# Minibinder against a short chain dehydrogenase from Hypocreomycetidae

The surface that the binder covers on this target, a short chain dehydrogenase from Hypocreomycetidae, is a broad, mostly greasy face with an exposed strand through its middle. Helices flank the strand, and loops with polar backbone groups close off the edges. The sequence shown may be one domain of the protein. The binder is a 66-residue minibinder with two helices and a strand.

Everything below is computed: the structures are models, and each verdict comes from a model's score of the interface rather than from an experiment.

Target sequence: MSTDSLSLSNKVAIITGSGRENGIGAAIALALARAGARVYINYISESSATRAAQVVSNIEAAVGKGVATSIRADVSTTEGSRKIVEETLCSFGVDHIDIIVNNASYMVPGGALQTSPEDMMKTFQVAVVGPVLLLQAAYTHMSQNGRIINIGSVA

Starting binder: SKKKFEKKILEAINDDKKTPKIRIYFFRISSDDELFEPVYEVTNLKDYLLYLLLDVFFFFFFRYFS

Modelled complex:
């Protein structure tokens, strides 16, 4: 991985669903931080708080103090999405967001014939409503060359 | 496999197009963290909801057929 030709210096990134140290979200956050970005680690469940702190610690150990922070917020709610944006801006002392990585998901086993309506609705809430709400909250702060990266699963 | 996916994301973020605008990319990965082609760029915000819905549709209907 080279940071010289792909520098993200002074960029601010939000990565949802990134509170597990062995997950894709955390790997993306670390890659962006190594490229120069400051990264916001998001997780939804309180049970992930220790793991999210580990993600921040790993990033700071690799890159430097102050390049990562984490906040618990449910991206699938208006208040959670607003909190993610507000805390990102406040924590880094900036007025812009450059990168949003939508990685939060609600994964249940089974296909369309086995999934309950409740699980289907939760999946839509997290995978569709969440990214839209986060964009609504972040839009006026997004830079002209902003990037929205959506991570989907085929398994 | 995460390093391949990470590189593709960095390339999308630093894509060399000159027109300043918010760009939206869709990446799909398998359960073993392999990038599933193709990667999609959505060129306008009004199509964003459609592509989010398509991702969930693929999650429920096609994840066992690839």
């Amino acid at each position: 991985m080279s940071t010289d030709s792909l520098s993200l210096s002074n960029k601010v990134a939000i990565i949802t669903g990134s509170g597990r140290e062995n997950g894709i979200g955390a790997a993306i956050a670390l890659a962006l931080a190594r490229a120069g970005a400051r990264v916001y680690i998001n997780y939804i469940s309180e049970s992930s708080a220790t793991r999210a702190a580990q993600v921040v610690s790993n990033i700071e150990a690799a890159v430097g103090k102050g390049v990562a922070t984490s906040i618990r917020a449910d991206v699938s709610t208006t208040e959670g999405s607003r909190k993610i944006v507000e805390e990102t801006l406040c924590s880094f002392g900036v007025d812009h967001i450059d990168i949003i990585v939508n990685n939060a998901s609600y994964m249940v086993p089974g296909g369309a014939l086995q999934t309950s309506p409740e699980d289907m609705m939760k999946t839509f809430q997290v995978a569709v409503v969440g990214p839209v709400l986060l964009l609504q909250a972040a839009y006026t702060h997004m830079s002209q060359n902003g990037r929205i990266i959506n991570i989907g699963s085929v398994a | 496999s995460k390093k391949k996916f990470e590189k593709k994301i960095l390339e999308a973020i630093n894509d060399d197009k000159k027109t300043p605008k918010i760009r939206i990319y869709f990446f799909r990965i398998s359960s073993d963290d392999e990038l599933f082609e193709p990667v999609y760029e959505v060129t306008n915000l009004k199509d964003y909801l459609l592509y989010l819905l398509l991702d969930v549709f693929f999650f429920f209907f096609f994840r066992y057929f690839s």

In the starting model, the binder's strand (residues 22 to 29) pairs backbone to backbone with the target's strand from Gly146 to Gly152. Binder helix 1 lies against the target helix holding Ile24, Ile28 and Ala31. Binder helix 2 covers the target helix running from Met120 to Leu135 and the loop from Met107 to Thr115. Each mutant below is compared with the incumbent, the best design so far, which at first is the starting binder.

## 1. I13W + R23Q + F59V

On binder helix 1, Ile13 sits against target Leu32, Ile99, Arg147 and Ile149, and its backbone hydrogen-bonds to Arg147. Arg23, on the binder strand, pairs through its backbone with Gly146 and Ile148, its positive charge close to that of Arg147. Phe59, on helix 2, covers Met107.

When I13W + R23Q + F59V is introduced into the running best, predicted binding to the target declines sharply, and the incumbent stays. The model settles on no reliable arrangement, so there are no new contacts to read. Tryptophan's bulk at 13 may be part of the trouble, but the three substitutions cannot be separated.

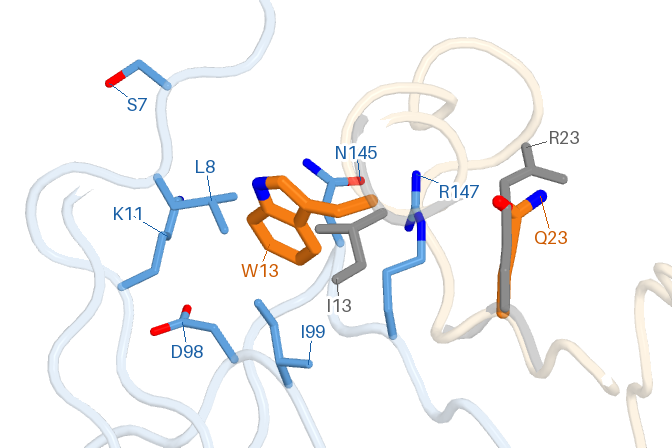
Close-up of I13W and R23Q, old side chains gray and new ones orange, with target residues Ser7, Leu8, Lys11, Asp98, Ile99, Asn145 and Arg147 in blue. Here and below, any dashes link polar atoms that lie close in one sampled model; the discussion ignores those that don't recur across predictions.

## 2. R23K + I29V

Arg23 has the role described above. Ile29, near the end of the binder strand, packs against target Ile24 and Ile151 and pairs through its backbone with Gly152.

When R23K + I29V is applied, contact with the target should weaken greatly, and the mutant is dropped. Yet Lys23 keeps every contact of the arginine, including the nearby like charge. Val29 keeps Ile24 and the backbone pairing but loses Ile151, as expected of a smaller side chain. That one loss hardly explains so large a drop.

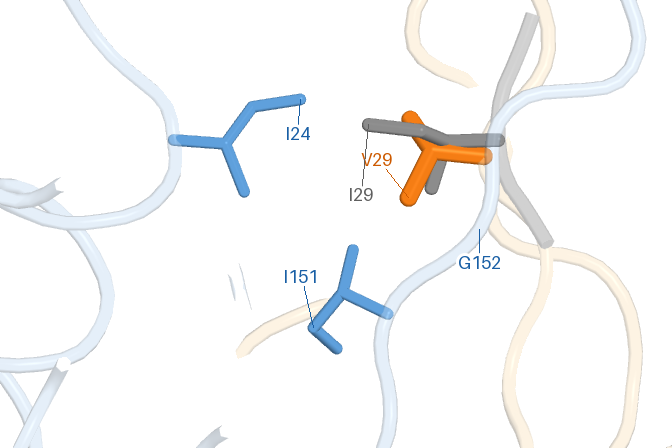
Close-up of I29V with target residues Ile24, Ile151 and Gly152.

## 3. A12G + L45A + F60S

Ala12, on helix 1, hydrogen-bonds to target Arg147 through its backbone. Leu45, on helix 2, only grazes Leu135 and Tyr139. Phe60, further along helix 2, lies on Thr115, Met120 and Thr123 and pairs through its backbone with Ala112.

With A12G + L45A + F60S installed, the binder is predicted to prove far inferior, so the incumbent is unchanged. Again the model gives no trustworthy pose. All three substitutions remove side-chain bulk, and F60S, which trades a large aromatic ring for a small polar group, plausibly costs the most greasy contact.

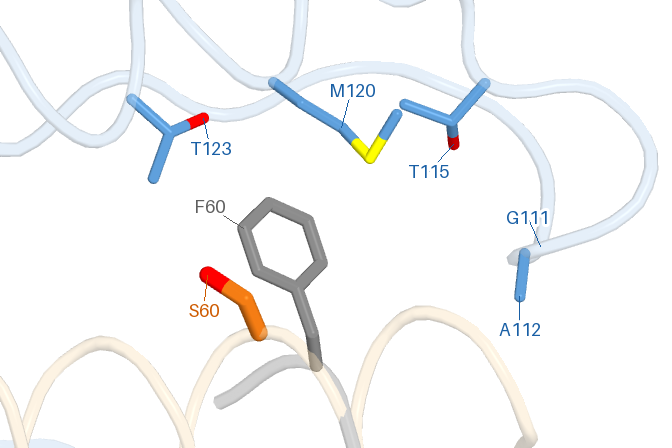
Close-up of F60S with target residues Gly111, Ala112, Thr115, Met120 and Thr123.

## 4. P20L + F60L

Pro20, in the loop before the binder strand, packs against target Gln144. Phe60 is still the residue covering Thr115, Met120 and Thr123.

When P20L + F60L is introduced into the running best, predicted binding to the target declines, and neither substitution is kept. Leu20 now only brushes Gln144. Leu60 has faint contact with Met120 and Thr123, and loses Thr115 and the pairing with Ala112. Nearby, Arg63 gives up its hydrogen bond to the backbone of Gly110. Leucine is greasy but lacks the broad ring of phenylalanine, which may be why it covers less here.

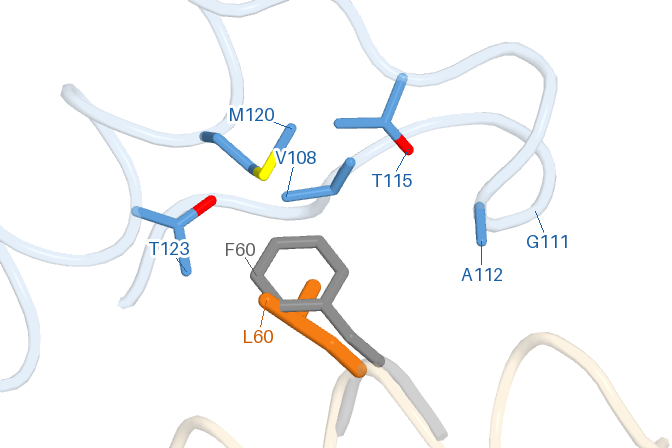
Close-up of F60L with target residues Val108, Gly111, Ala112, Thr115, Met120 and Thr123.

## 5. I22L + F60Y

Ile22 opens the binder strand and nestles among target Tyr139, Met142, Gly146 and Ile148. Phe60 is as before.

When I22L + F60Y is applied, contact with the target should weaken, and the incumbent holds its place. Leu22 keeps three of its neighbors but loses Ile148. Tyr60 retains only Thr115. Lys21 gains bonds to Met142, Asn145 and Gly146 while giving up Gln144, which does not rescue the score. The added hydroxyl of tyrosine may suit the greasy surroundings of Met120 poorly.

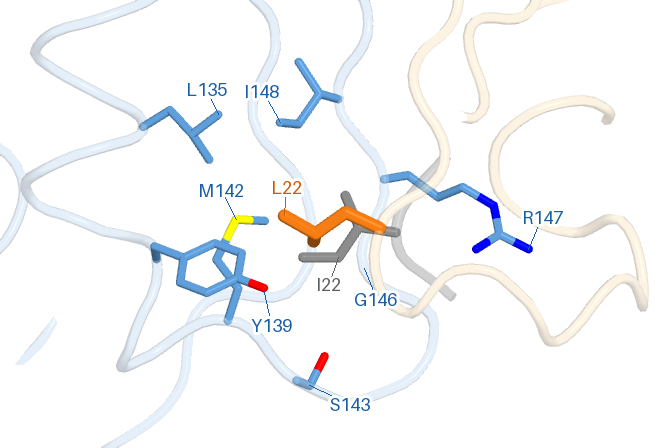
Close-up of I22L with target residues Leu135, Tyr139, Met142, Ser143, Gly146, Arg147 and Ile148.

## 6. Y25F + F27Y + I29F

These three positions lie along the binder strand. Tyr25 packs on target Ile149, with backbone bonds to Ile148 and Asn150. Phe27 also packs on Ile149 and pairs with Asn150 and Gly152. Ile29 touches Ile24 and Ile151 and pairs with Gly152.

With Y25F + F27Y + I29F installed, the binder is predicted to prove far inferior, and the mutant is set aside. The modelled contacts look healthy: Phe25 adds Arg147, Tyr27 keeps everything, and Phe29 adds a backbone pairing with Val154. Elsewhere, Ile13 trades Leu32 for Leu8. Nothing in these contacts accounts for the size of the loss.

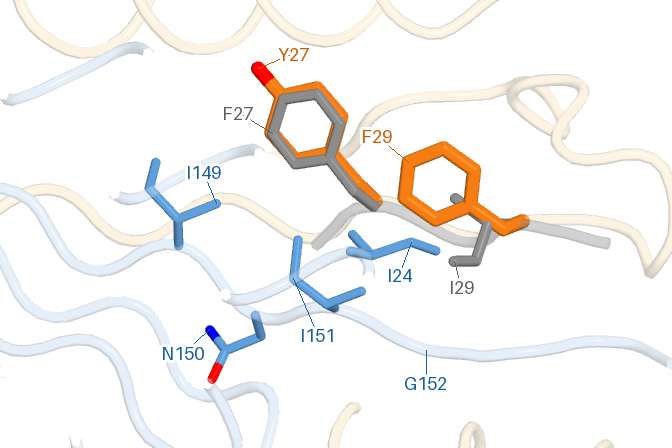
Close-up of I29F and F27Y with target residues Ile24, Ile149, Asn150, Ile151 and Gly152.

## 7. P20Y + S30M + L52V

Pro20 rests on target Gln144, and Ser30, just after the binder strand, grazes Val154. Leu52, in the middle of helix 2, fills a greasy patch formed by Val128 and Pro131.

When P20Y + S30M + L52V is introduced into the running best, predicted binding to the target declines, and the incumbent remains. Tyr20 has only light contact with Gln144 and Asn145. Met30 does pack on Val154, but Phe36 leaves that same residue. Val52 keeps Val128 and loses Pro131, while Tyr48 loses its hydrogen bond to Asn150. Valine's shorter side chain probably fills less of the patch.

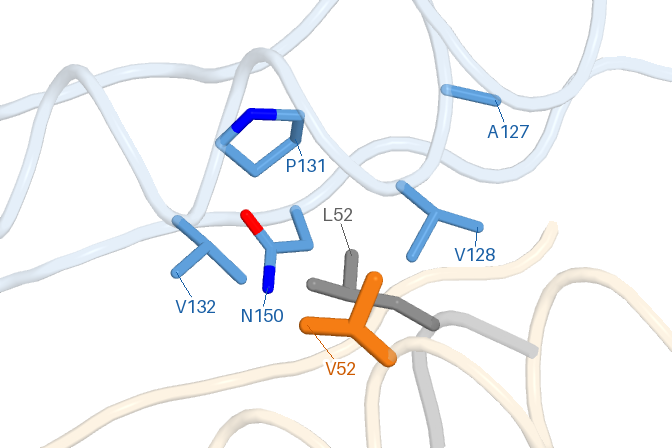
Close-up of L52V with target residues Ala127, Val128, Pro131, Val132 and Asn150.

## 8. E6N + I22F + L45Y

Glu6, on helix 1, packs against target Ala31. Ile22 sits among Tyr139, Met142, Gly146 and Ile148, and Leu45 skims Leu135 and Tyr139.

When E6N + I22F + L45Y is applied, contact with the target should weaken, and none of the three is carried forward. Locally, though, the contacts grow: Asn6 adds a hydrogen bond to the backbone of Ala27, Phe22 adds Leu135, and Tyr45 packs firmly on Leu135 and Tyr139. The losses are elsewhere, with Ile13 leaving Leu32 and Phe36 leaving Val154. Two large rings beside Tyr139 may crowd the site, but the contacts do not settle it.

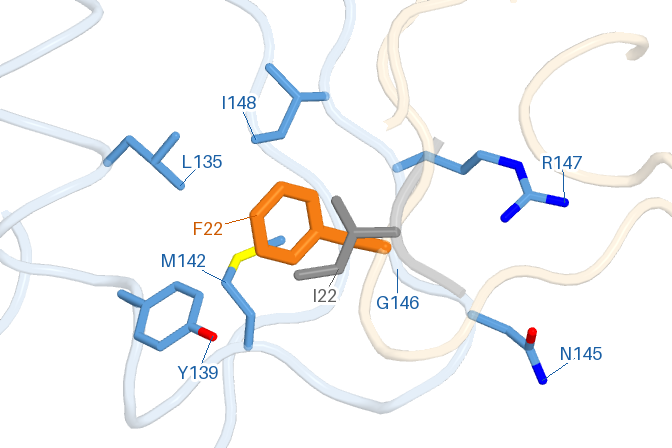
Close-up of I22F with target residues Leu135, Tyr139, Met142, Asn145, Gly146, Arg147 and Ile148.

## 9. A12I + I13T + F61M

Ala12 offers its backbone to target Arg147. Ile13 packs on Leu32, Ile99, Arg147 and Ile149, and Phe61, on helix 2, covers Ala112.

With A12I + I13T + F61M installed, the binder is predicted to prove inferior, and the incumbent stands. Ile12 keeps the backbone bond and gains Ile149. Thr13 holds Ile99 and picks up Leu8, but loses Leu32, Ile149 and all contact with Arg147. Met61 has no lasting contact. Threonine is smaller and more polar than isoleucine, a likely handicap in this greasy pocket.

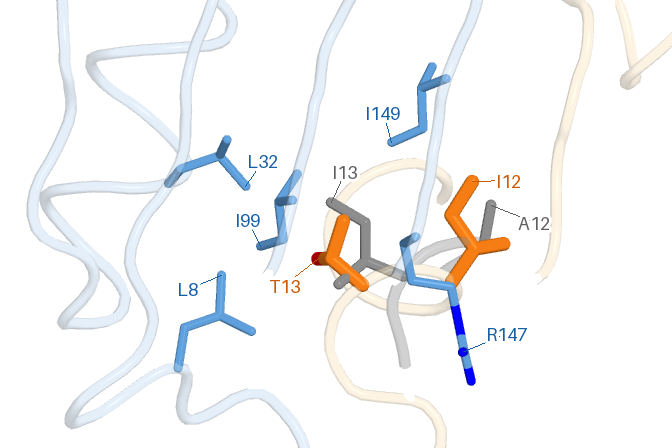
Close-up of I13T and A12I with target residues Leu8, Leu32, Ile99, Arg147 and Ile149.

## 10. L52E + L53I

These neighbors on helix 2 both face the target's long helix: Leu52 packs on Val128 and Pro131, Leu53 on Phe124 and Val128.

When L52E + L53I is introduced into the running best, predicted binding to the target declines sharply, and the mutant is discarded. The whole binder shifts in the model. Glu52 finds no stable partner, Ile53 only skims Val132 and Leu135, and Tyr48 loses its bond to Asn102. A negative charge in a greasy patch is a reasonable suspect.

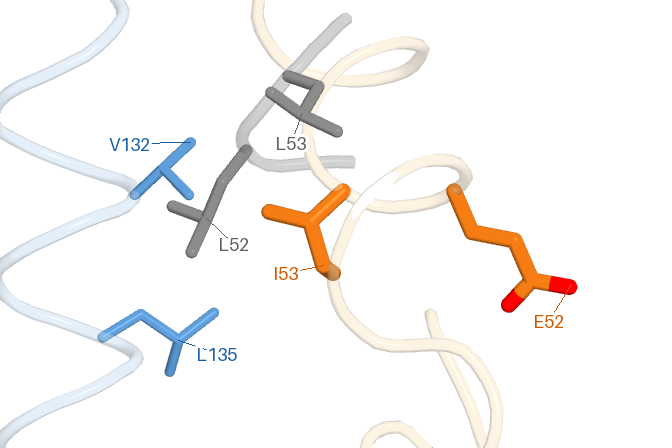
Close-up of L52E and L53I, the old binder laid onto the new pose, with target residues Val132 and Leu135.

## 11. F5L + N14F + V56F

Phe5, near the start of helix 1, packs on target Ile24 and Ile28. Asn14, at the other end of that helix, touches Leu6 and hydrogen-bonds to its backbone. Val56, on helix 2, reaches only Phe124.

When F5L + N14F + V56F is applied, contact with the target should strengthen, and this mutant becomes the new incumbent. Leu5 keeps Ile24 but loses Ile28. Phe14 gives up the hydrogen bond and spreads over Leu6, Ser7 and Leu8, while Phe56 covers Thr123, Phe124, Ala127 and Val128. The two new rings bury more greasy surface, a plausible source of the gain, though no mutant tests them separately.

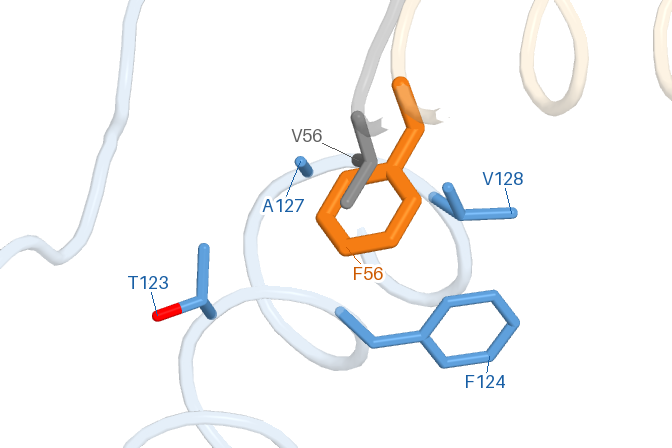
Close-up of V56F with target residues Thr123, Phe124, Ala127 and Val128.

## 12. Y48D + R63F

Tyr48, on helix 2, hydrogen-bonds to target Asn102 and Asn150 and packs on Leu135, Ile148 and Asn150. Arg63, near the end of that helix, lies on Met107, and its side chain bonds to the backbone of Val108 and Gly110.

With Y48D + R63F installed, the binder is predicted to prove far inferior, so the incumbent keeps its tyrosine and arginine. The pose shifts, and neither new residue has a steady contact. Aspartate has no ring to lay on Leu135 and Ile148, and phenylalanine cannot replace arginine's hydrogen bonds. Either could contribute.

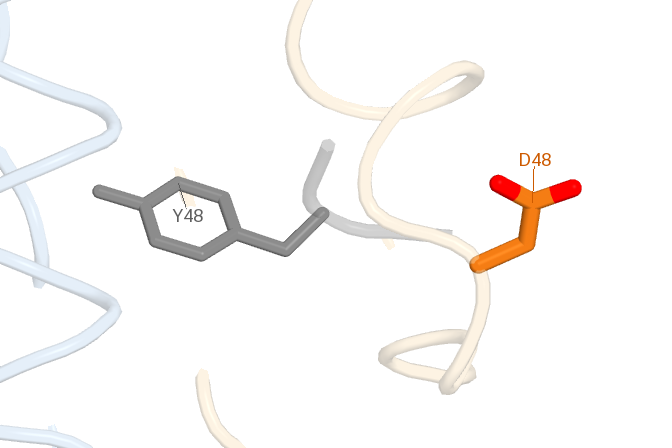
Close-up of Y48D, the old binder laid onto the new pose, with no target residue near enough to be drawn.

## 13. K21T + L52V

In the incumbent, Lys21 bonds through its side chain to the backbone of target Met142, packs on Gln144, and pairs through its own backbone with Asn145 and Gly146. Leu52 packs on Pro131.

When K21T + L52V is introduced into the running best, predicted binding to the target declines, and both substitutions are left out. Thr21 keeps only a backbone pairing, now with Gln144. Val52 swaps Pro131 for Val128. Threonine is probably too short to replace lysine's long reach across the loop.

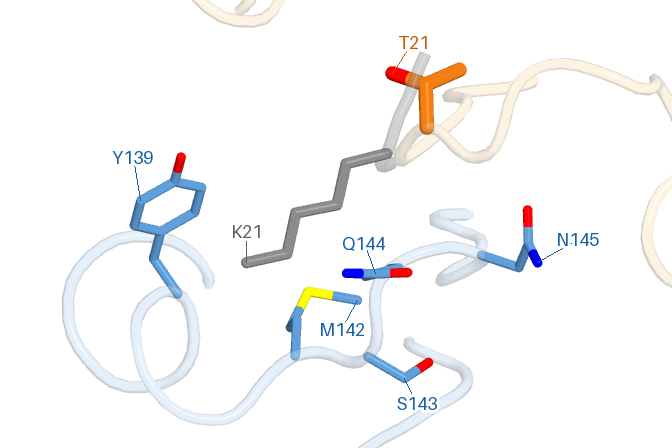
Close-up of K21T with target residues Tyr139, Met142, Ser143, Gln144 and Asn145.

## 14. E6K + Y25S + D55E

Glu6 packs on target Ala27 and Ala31. Tyr25 covers Ile149 and has backbone bonds to Ile148 and Asn150. Asp55, on helix 2, has no steady contact.

When E6K + Y25S + D55E is applied, contact with the target should weaken greatly, and the incumbent is retained. Lys6 keeps both alanines, and Glu55 is as idle as the aspartate was. Ser25 still pairs along the strand but no longer covers Ile149. Losing that ring is the clearest local change and a likely contributor.

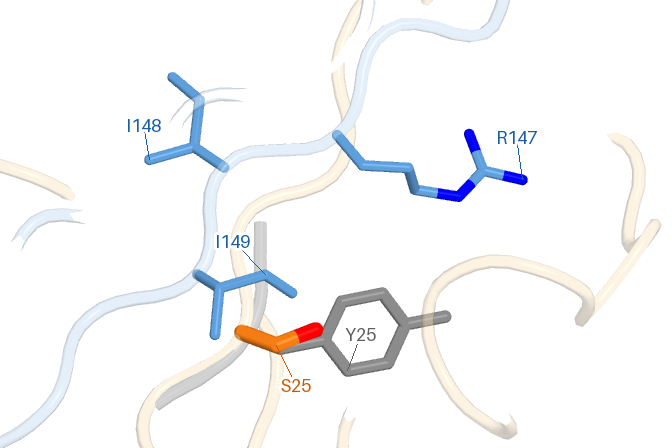
Close-up of Y25S with target residues Arg147, Ile148 and Ile149.

## 15. K2F + Y25F

Lys2, in the loop ahead of helix 1, hydrogen-bonds to the backbone of target Asn22 and packs on Ile24. Tyr25 is again the residue over Ile149.

With K2F + Y25F installed, the binder is predicted to prove superior, and both substitutions enter the new incumbent. Phe2 gives up the hydrogen bond and packs on Gly23, Ile24 and Ala27. Phe25 keeps Ile149 and all its backbone bonds, and adds Arg147. Some contacts with Ile24 and Ile151 are lost elsewhere. Greasy, aromatic cover seems to suit both places, though the gain cannot be divided between them.

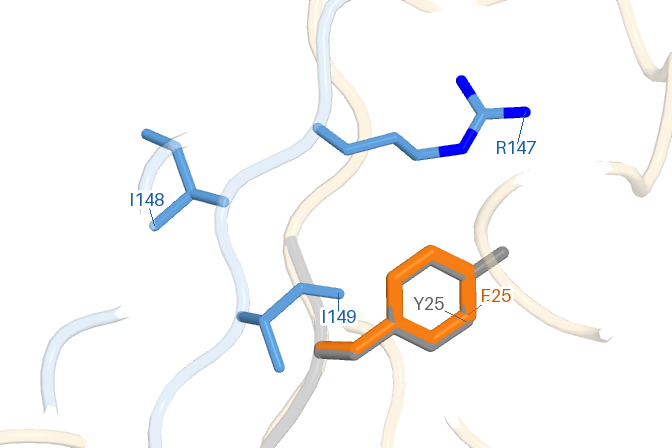
Close-up of Y25F with target residues Arg147, Ile148 and Ile149.

## 16. D15P + D16P + L49F

Asp15, in the loop after helix 1, hydrogen-bonds to target Arg147 through its backbone. Asp16 has no steady contact, and Leu49, on helix 2, packs on Val132.

When D15P + D16P + L49F is introduced into the running best, predicted binding to the target declines, and the incumbent is unchanged. Pro15 merely grazes Arg147, Pro16 touches nothing steadily, and Phe49 still covers Val132. Lys21 loses its bonds to Met142 and Asn145. Two rigid prolines may hold the loop in a shape that suits this edge less well.

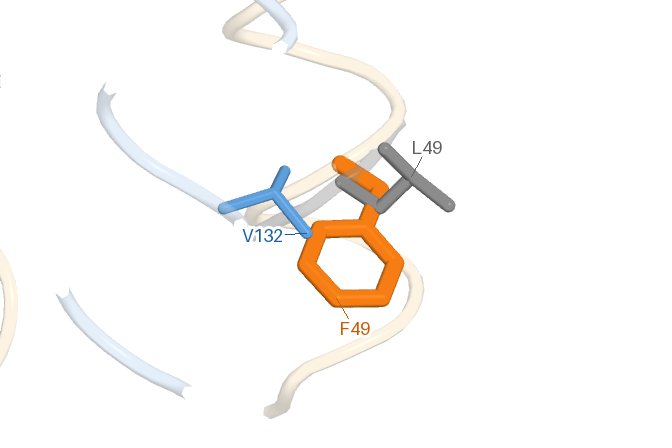
Close-up of L49F with target residue Val132.

## 17. I13Y + R63H

Ile13 now packs on target Ile99 and Arg147, with its backbone bond to the latter. Arg63 lies on Met107 and bonds to the backbone of Val108 and Gly110.

When I13Y + R63H is applied, contact with the target should weaken greatly, and neither substitution is adopted. Tyr13 keeps its old contacts and adds Leu8 and Lys11. His63 keeps Met107 but loses both hydrogen bonds, and Lys21 loses its bond to Met142. Histidine's shorter side chain may not reach the loop backbone as arginine does.

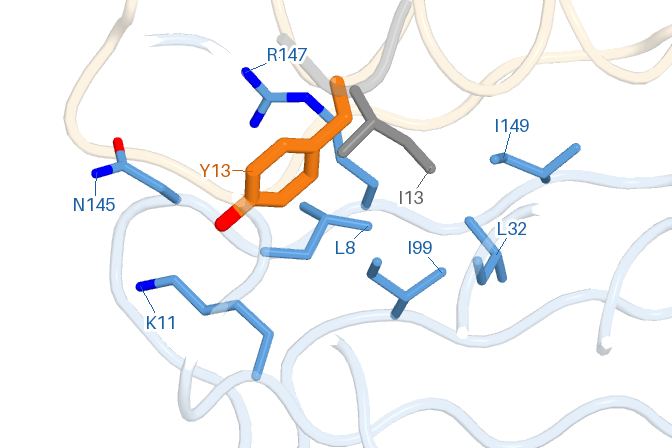
Close-up of I13Y with target residues Leu8, Lys11, Leu32, Ile99, Asn145, Arg147 and Ile149.

## 18. I29W + Y48I

Ile29 packs on target Ile24 and pairs with Gly152 and Val154. Tyr48 combines hydrogen bonds to Asn102 and Asn150 with packing on Leu135, Ile148 and Asn150.

With I29W + Y48I installed, the binder is predicted to prove inferior, and the incumbent stays in place. Trp29 reproduces the contacts of isoleucine without adding any. Ile48 keeps Leu135 and Ile148 but loses both asparagines, as it has no polar group to offer them. That loss is the likelier cause.

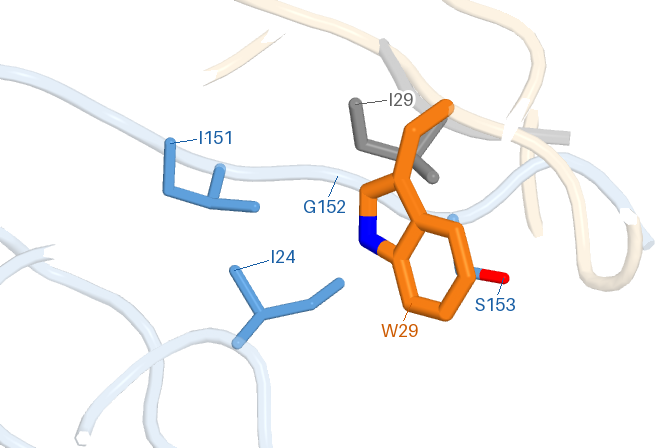
Close-up of I29W with target residues Ile24, Ile151, Gly152 and Ser153.

## 19. I24R + R28Y + F59L

Ile24 and Arg28 sit on the binder strand, packing on target Ile148 and Val154 respectively. Phe59, on helix 2, covers Met107.

When I24R + R28Y + F59L is introduced into the running best, predicted binding to the target declines sharply, and the incumbent is kept. Arg24 brushes many residues, from Tyr139 to Ile148, but settles on none. Tyr28 and Leu59 also make only light contacts, and Lys21 loses most of its hold on the loop. Placing a positive charge near Arg147, where a greasy side chain had been, is a plausible part of the problem.

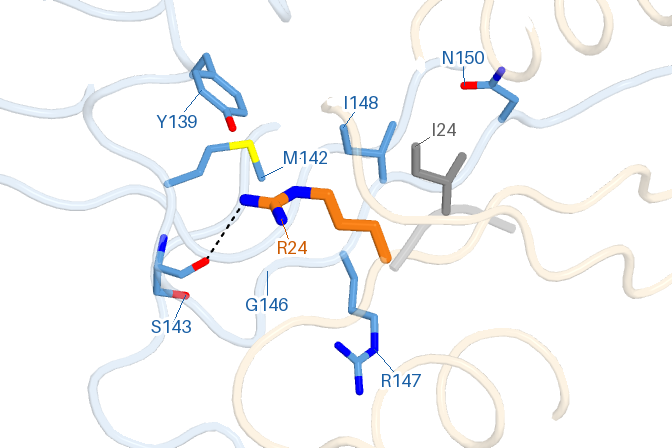
Close-up of I24R with target residues Tyr139, Met142, Ser143, Gly146, Arg147, Ile148 and Asn150.

## The best design

The overall best is the mutant from trial 15, which carries K2F + F5L + N14F + Y25F + V56F relative to the starting binder. It is predicted to bind far better than the start, and its modelled interface is confident.

Final binder: SFKKLEKKILEAIFDDKKTPKIRIFFFRISSDDELFEPVYEVTNLKDYLLYLLLDFFFFFFFRYFS

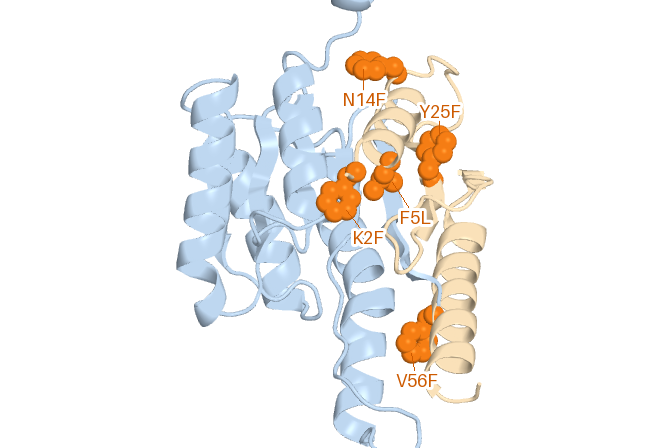
The whole final complex, target pale blue and binder pale orange, with the side chains that differ from the start as orange spheres.

## What this target wants from a binder

The predictions favor a strand that pairs with the target from Gly146 to Val154, flanked by two helices with greasy, often aromatic faces. Pairing alone is not enough: Ser25 keeps most of it and still sits in a much weaker mutant. An aromatic residue at 25 is the better choice, and the tyrosine hydroxyl appears dispensable, although Y25F occurs in both a losing and a winning combination. Isoleucine remains the safest choice at 13, 22 and 29, since every mutant that replaces it there scores worse, whether the new residue is larger or smaller.

On helix 2, the predictions favor leucine at 52 and phenylalanine at 56 and 60. Position 48 calls for a side chain that is both aromatic and polar, able to cover Leu135 and Ile148 while bonding to Asn102 and Asn150. At the loop edges, long basic side chains do well where they reach backbone groups: Lys21 to Met142, and Arg63 to Val108 and Gly110. Phenylalanine at 2 and 14 accompanies the gains, even though each replaces a hydrogen bond.

What to avoid is charge in the greasy patches, as with glutamate at 52 or arginine at 24, along with short or polar replacements for large greasy residues. Prolines at 15 and 16 are also unpromising. Because every mutant combines substitutions, these are leanings rather than proofs, and more contacts in a model do not guarantee a better score.